Nanobody substitutions against a TIGR00725 family protein

The target was a TIGR00725 family protein: MKPLIAVCGSDGDDEKLNEKILKLAEEVGAEIAKRGCILICGGRSGVMEAACKGAKREGGTTVGILPFSKSEANPYIDIAIESGLGHFRNYVIVSSADAVIGICGRWGTLNEISTAIILGKPTILIEGSGGVVDDIVHNKLLKGVEGNYHVAQNAKDAVDVAFRFIKDSRGFRD

The starting binder was this nanobody, numbered sequentially rather than by an antibody scheme: DVQLVESGGGLVQPGGSLRLSCAASESGIGKYVMAWYRQGPGEQRELVAVIGLFDYTRYADSVKGRFTISRDNAKNMVYLLMSNLRPEDTAVYYCNRLLGGPWGQGTQVTVSS

All structures and binding effects described here were predicted by computation, and none was measured in an experiment.

The first mutant, G52Y in CDR2, ranked far lower than the starting design. The binder's Gly52 had only grazed target Ile118 and Gly120, and with tyrosine there the complex could not be modelled with confidence. A glycine this close to the target may have left no room for a large ring.

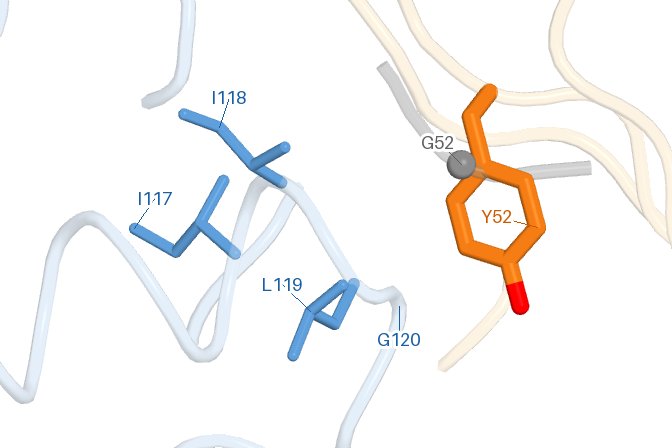
G52Y is shown with the old residue in gray, the new side chain in orange and target Ile117 to Gly120 in blue. In every panel, a dashed line is a polar contact in that particular model; a bond that most other predictions lack is treated as absent in the text.

L53V, also in CDR2, was predicted to weaken binding. Leu53 had packed against target Ile117 and Ile118 and shared a backbone hydrogen bond with Ile118, whereas the mutant had no reliable placement. Valine is also hydrophobic, so its branching next to the backbone may have been the difficulty.

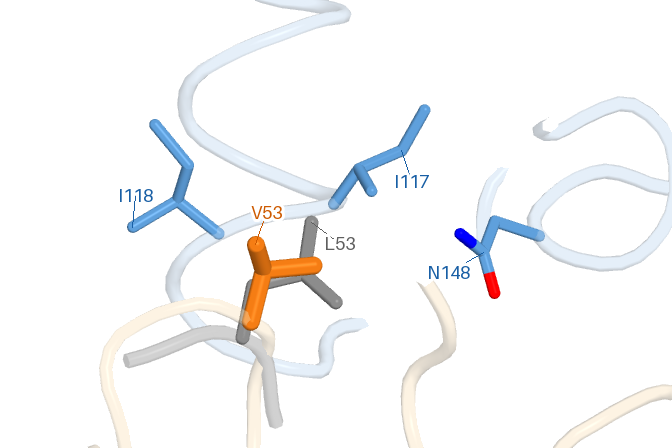
L53V is shown with target Ile117, Ile118 and Asn148.

V33G in CDR1 brought a large predicted loss. Val33 had rested against target Ile117 and Gly120 while its backbone hydrogen-bonded to target Asn148. Glycine gave no dependable bound structure, plausibly because it both removed the packing side chain and loosened the backbone.

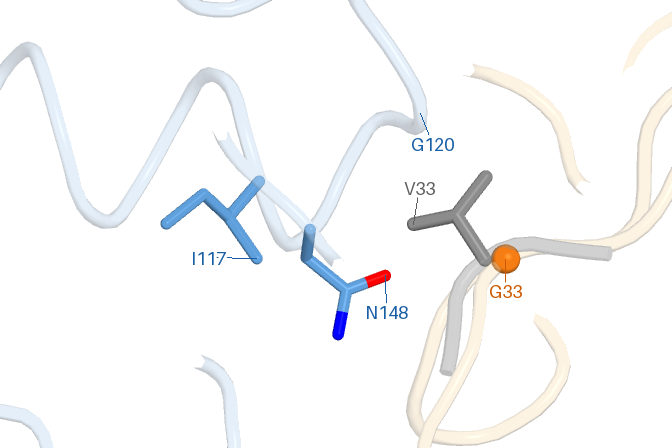
V33G is shown with target Ile117, Gly120 and Asn148.

R58K in CDR2 was predicted to destabilize the complex. Arg58 had hydrogen-bonded to the backbone of target Gly120 and lain against target Phe172 and Asp174. Lysine kept the charge but left the docking uncertain, suggesting that arginine's flat guanidinium group, with its several hydrogen-bond donors, supplied more than charge.

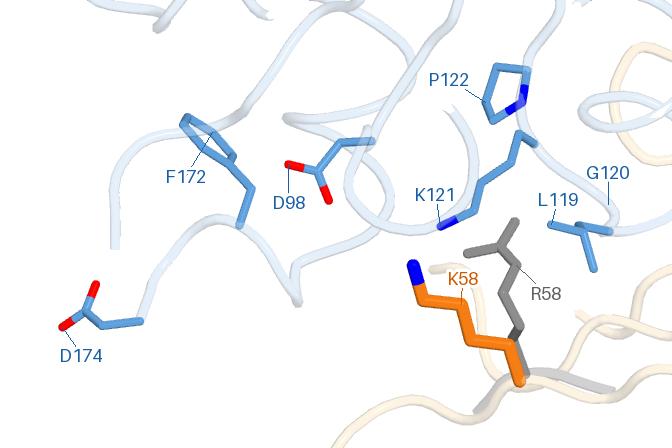
R58K is shown with target residues including Gly120, Phe172 and Asp174.

F54L in CDR2 left the ranking about unchanged, and the starting design remained the best design so far. Leucine packed against target Ile118 as phenylalanine had, so this contact did not appear to require an aromatic ring.

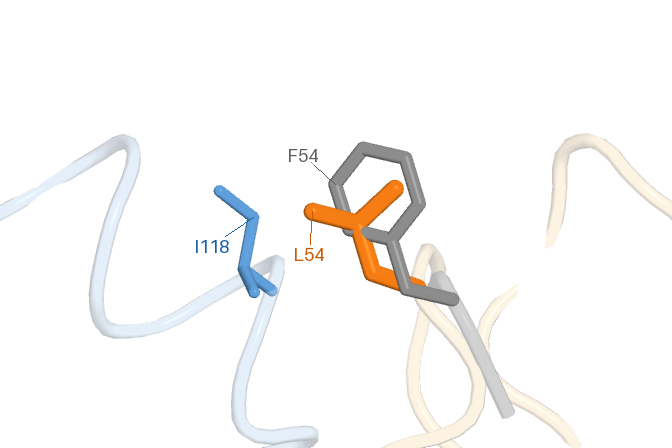
F54L is shown beside target Ile118.

The CDR2 substitution Y56P ranked lower. Tyr56 had packed against target Ile118 and Leu119, but no trustworthy arrangement emerged with proline. Losing the broad ring over these hydrophobic residues could explain the result, as could proline's constraint on the backbone.

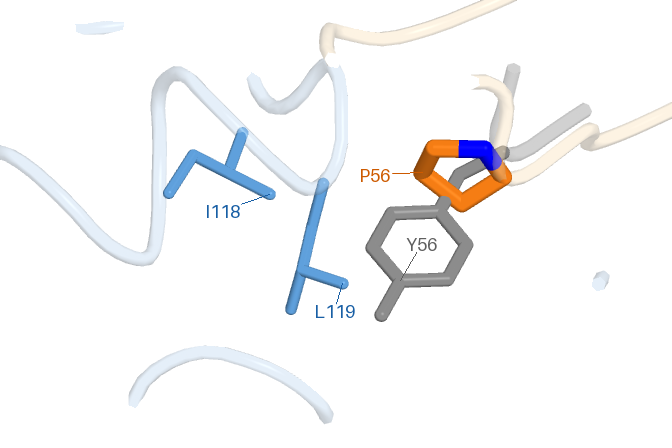
Y56P is shown with target Ile118 and Leu119.

In CDR3, L99N produced a predicted loss. Leu99 had sat against target Pro122 and Tyr149, and the mutant could not be placed reliably. Asparagine is close to leucine in size, so its polar amide was probably a poor match for these largely nonpolar rings.

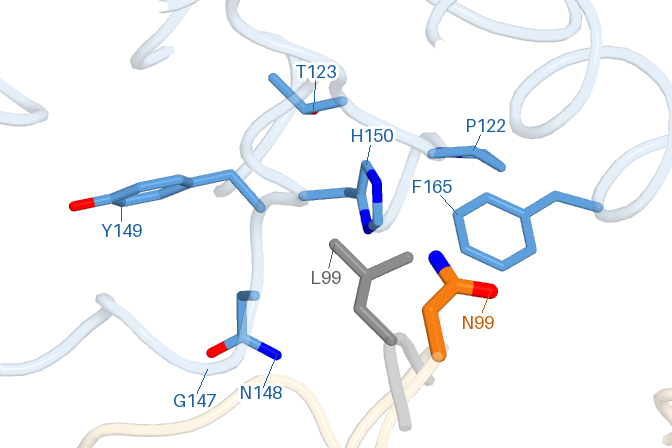
L99N is shown with target residues including Pro122 and Tyr149.

Y56F made no appreciable difference to predicted binding and was not kept. Phenylalanine preserved the packing against target Ile118 and Leu119, although the binder's framework Leu47 lost its contact with target Ser169. The ring seemed sufficient here without the hydroxyl.

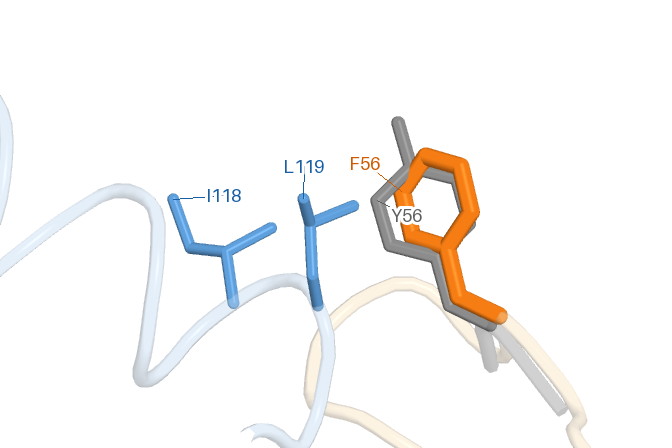
Y56F is shown with target Ile118 and Leu119.

Y59R in CDR2 ranked about level with the starting design and was set aside. Tyr59 had only brushed target Phe172 and Arg173, and arginine found no consistent partner, as might be expected at a peripheral position. The binder's Lys31 also lost its hydrogen bond to the backbone of target Gly144, at no evident cost.

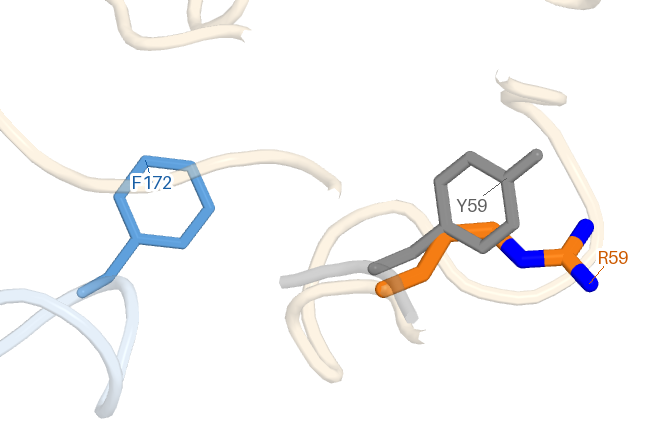
Y59R is shown with target Phe172.

F54M was likewise neutral in the predictions and was not carried forward. Where phenylalanine had packed against target Ile118, methionine made only glancing contact, which suggested that the original packing contributed little.

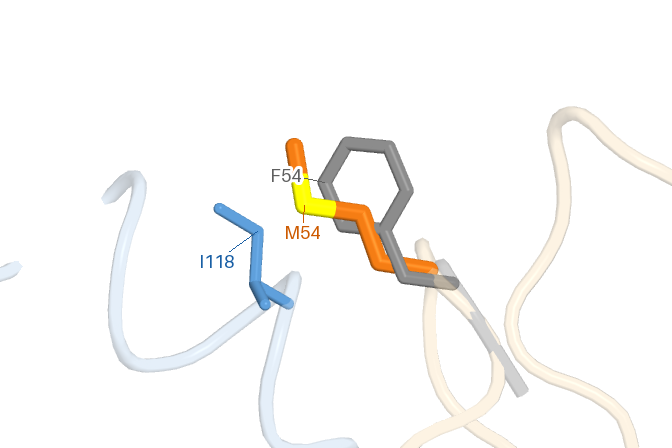
F54M is shown beside target Ile118.

L99R was predicted to destabilize the complex severely. Leucine's contacts with target Pro122 and Tyr149 gave way to a model with no well-defined binding position. Together with the asparagine result, this pointed to a site favoring nonpolar side chains, where burying a bulky charged group would be especially costly.

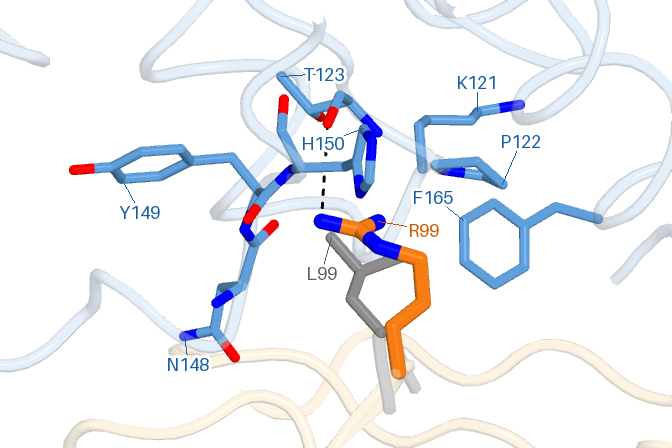
L99R is shown with target residues including Lys121, Pro122 and Tyr149.

L99M was predicted to strengthen binding and became the best design so far. Methionine retained the contacts with target Pro122 and Tyr149 and also reached Asn148, His150 and Phe165. Its flexible, unbranched side chain probably followed this surface more closely than leucine could, while remaining nonpolar.

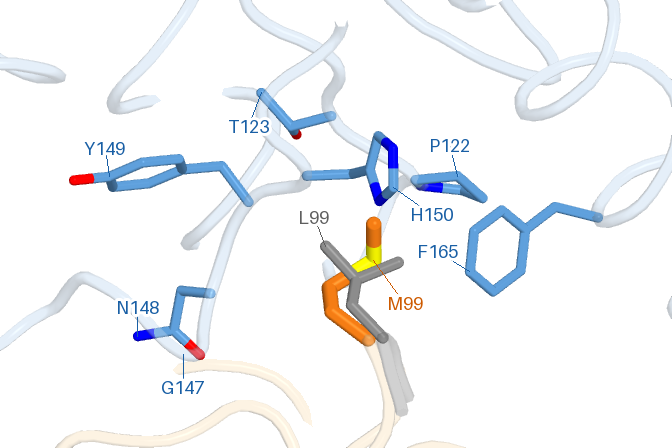
L99M is shown with target residues including Pro122, Asn148, Tyr149, His150 and Phe165.

Added to the Met99 design, F54Y ranked higher and was carried forward. Tyrosine packed against target Ile118 just as phenylalanine had, and no hydrogen bond to the target appeared for the new hydroxyl. The contacts therefore did not explain the gain.

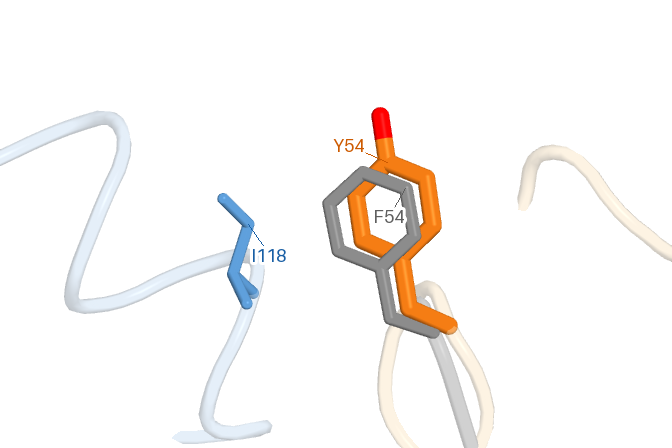
F54Y is shown beside target Ile118.

L53P ranked about the same as the best design so far, which now carried Tyr54 and Met99, so leucine stayed. Proline kept the contact with target Ile117 but lost both the packing and the backbone hydrogen bond with Ile118, while the binder's Lys31 gained packing against target Gly144. That contact or a stiffer loop may have offset the losses in a way valine could not.

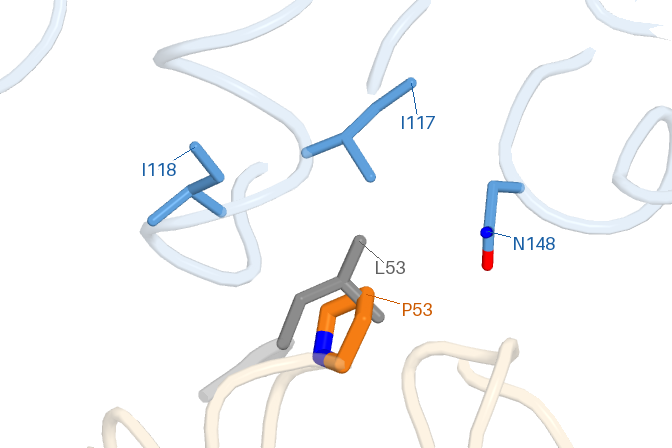
L53P is shown with target Ile117, Ile118 and Asn148.

With Y56S, binding was predicted to weaken greatly. Serine scarcely reached target Ile118 and Leu119, against which tyrosine had packed, and the binder's Leu53 lost both its packing and its backbone hydrogen bond with Ile118. Since phenylalanine had been tolerated and proline had not, an aromatic ring here probably helped seat the neighboring part of CDR2 as well.

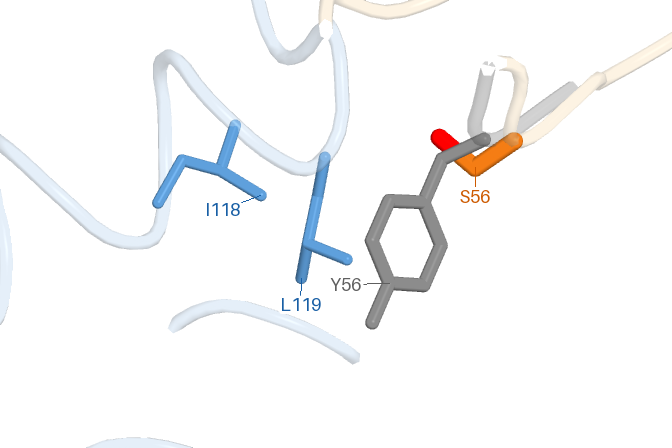
Y56S is shown with target Ile118 and Leu119.

Y32L in CDR1 gave a predicted gain and joined Tyr54 and Met99 in the best design so far. Leucine lay against target Gly147 as tyrosine had, and the binder's Lys31 lost its hydrogen bond to the backbone of target Gly144. The smaller side chain may have fitted more easily, but the contacts alone did not account for the improvement.

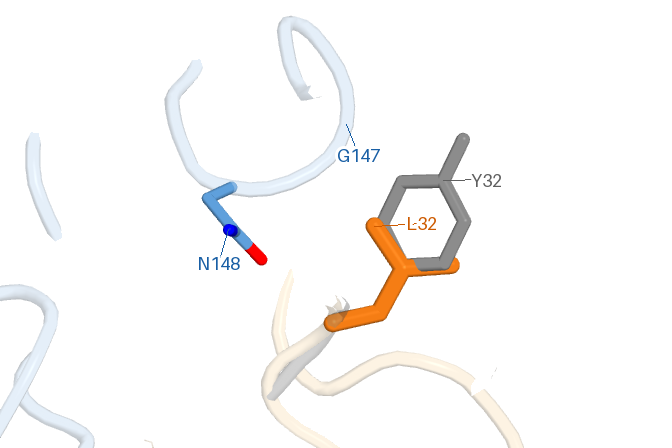
Y32L is shown with target Gly147 and Asn148.

R58F ranked far lower than that design. By this stage Arg58 hydrogen-bonded to the backbones of target Leu119 and Gly120 and packed against Lys121 and Phe172, despite the nearby positive charge of Lys121. Phenylalanine removed that like-charge pairing but yielded no convincing complex. Its side chain cannot donate hydrogen bonds, which, alongside the lysine result, suggested that arginine's bonding geometry outweighed any repulsion.

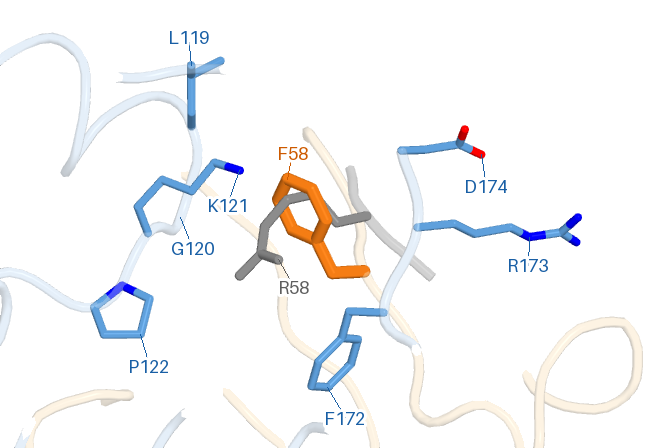
R58F is shown with target residues including Leu119, Gly120, Lys121 and Phe172.

The best design overall combined Y32L, F54Y and L99M. It ranked far higher than the starting nanobody, although its interface was predicted with only moderate confidence.

Its sequence was: DVQLVESGGGLVQPGGSLRLSCAASESGIGKLVMAWYRQGPGEQRELVAVIGLYDYTRYADSVKGRFTISRDNAKNMVYLLMSNLRPEDTAVYYCNRLMGGPWGQGTQVTVSS

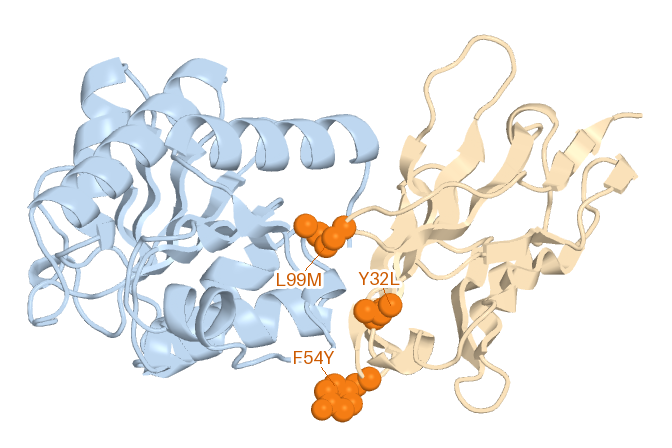
The whole final complex is shown with the target in pale blue, the binder in pale orange and the side chains that differ from the start as orange spheres.

Taken together, the predictions favored a binder that covered target Ile117 to Gly120 with hydrophobic side chains and hydrogen-bonded to the backbone there. On the binder, that meant valine at 33, an aromatic ring at 56, arginine at 58 and leucine at 53, where proline was also tolerated. At binder position 99 they favored a flexible nonpolar side chain, with methionine reaching from target Pro122 to His150 and Phe165. Leucine at 32 and tyrosine at 54 were preferred for less clear reasons. The binder's Leu47, Val50, Ala60 and Asp61 met the target between Asp168 and Phe172, but they were never varied, so their preferences remained unknown.

The substitutions to avoid, according to the predictions, were those that put a large ring at binder position 52, removed the side chain at 33 or the aromatic ring at 56, or placed a polar or charged group at 99. Position 58 tolerated neither lysine nor phenylalanine, and even the conservative change to valine at 53 was predicted to weaken binding.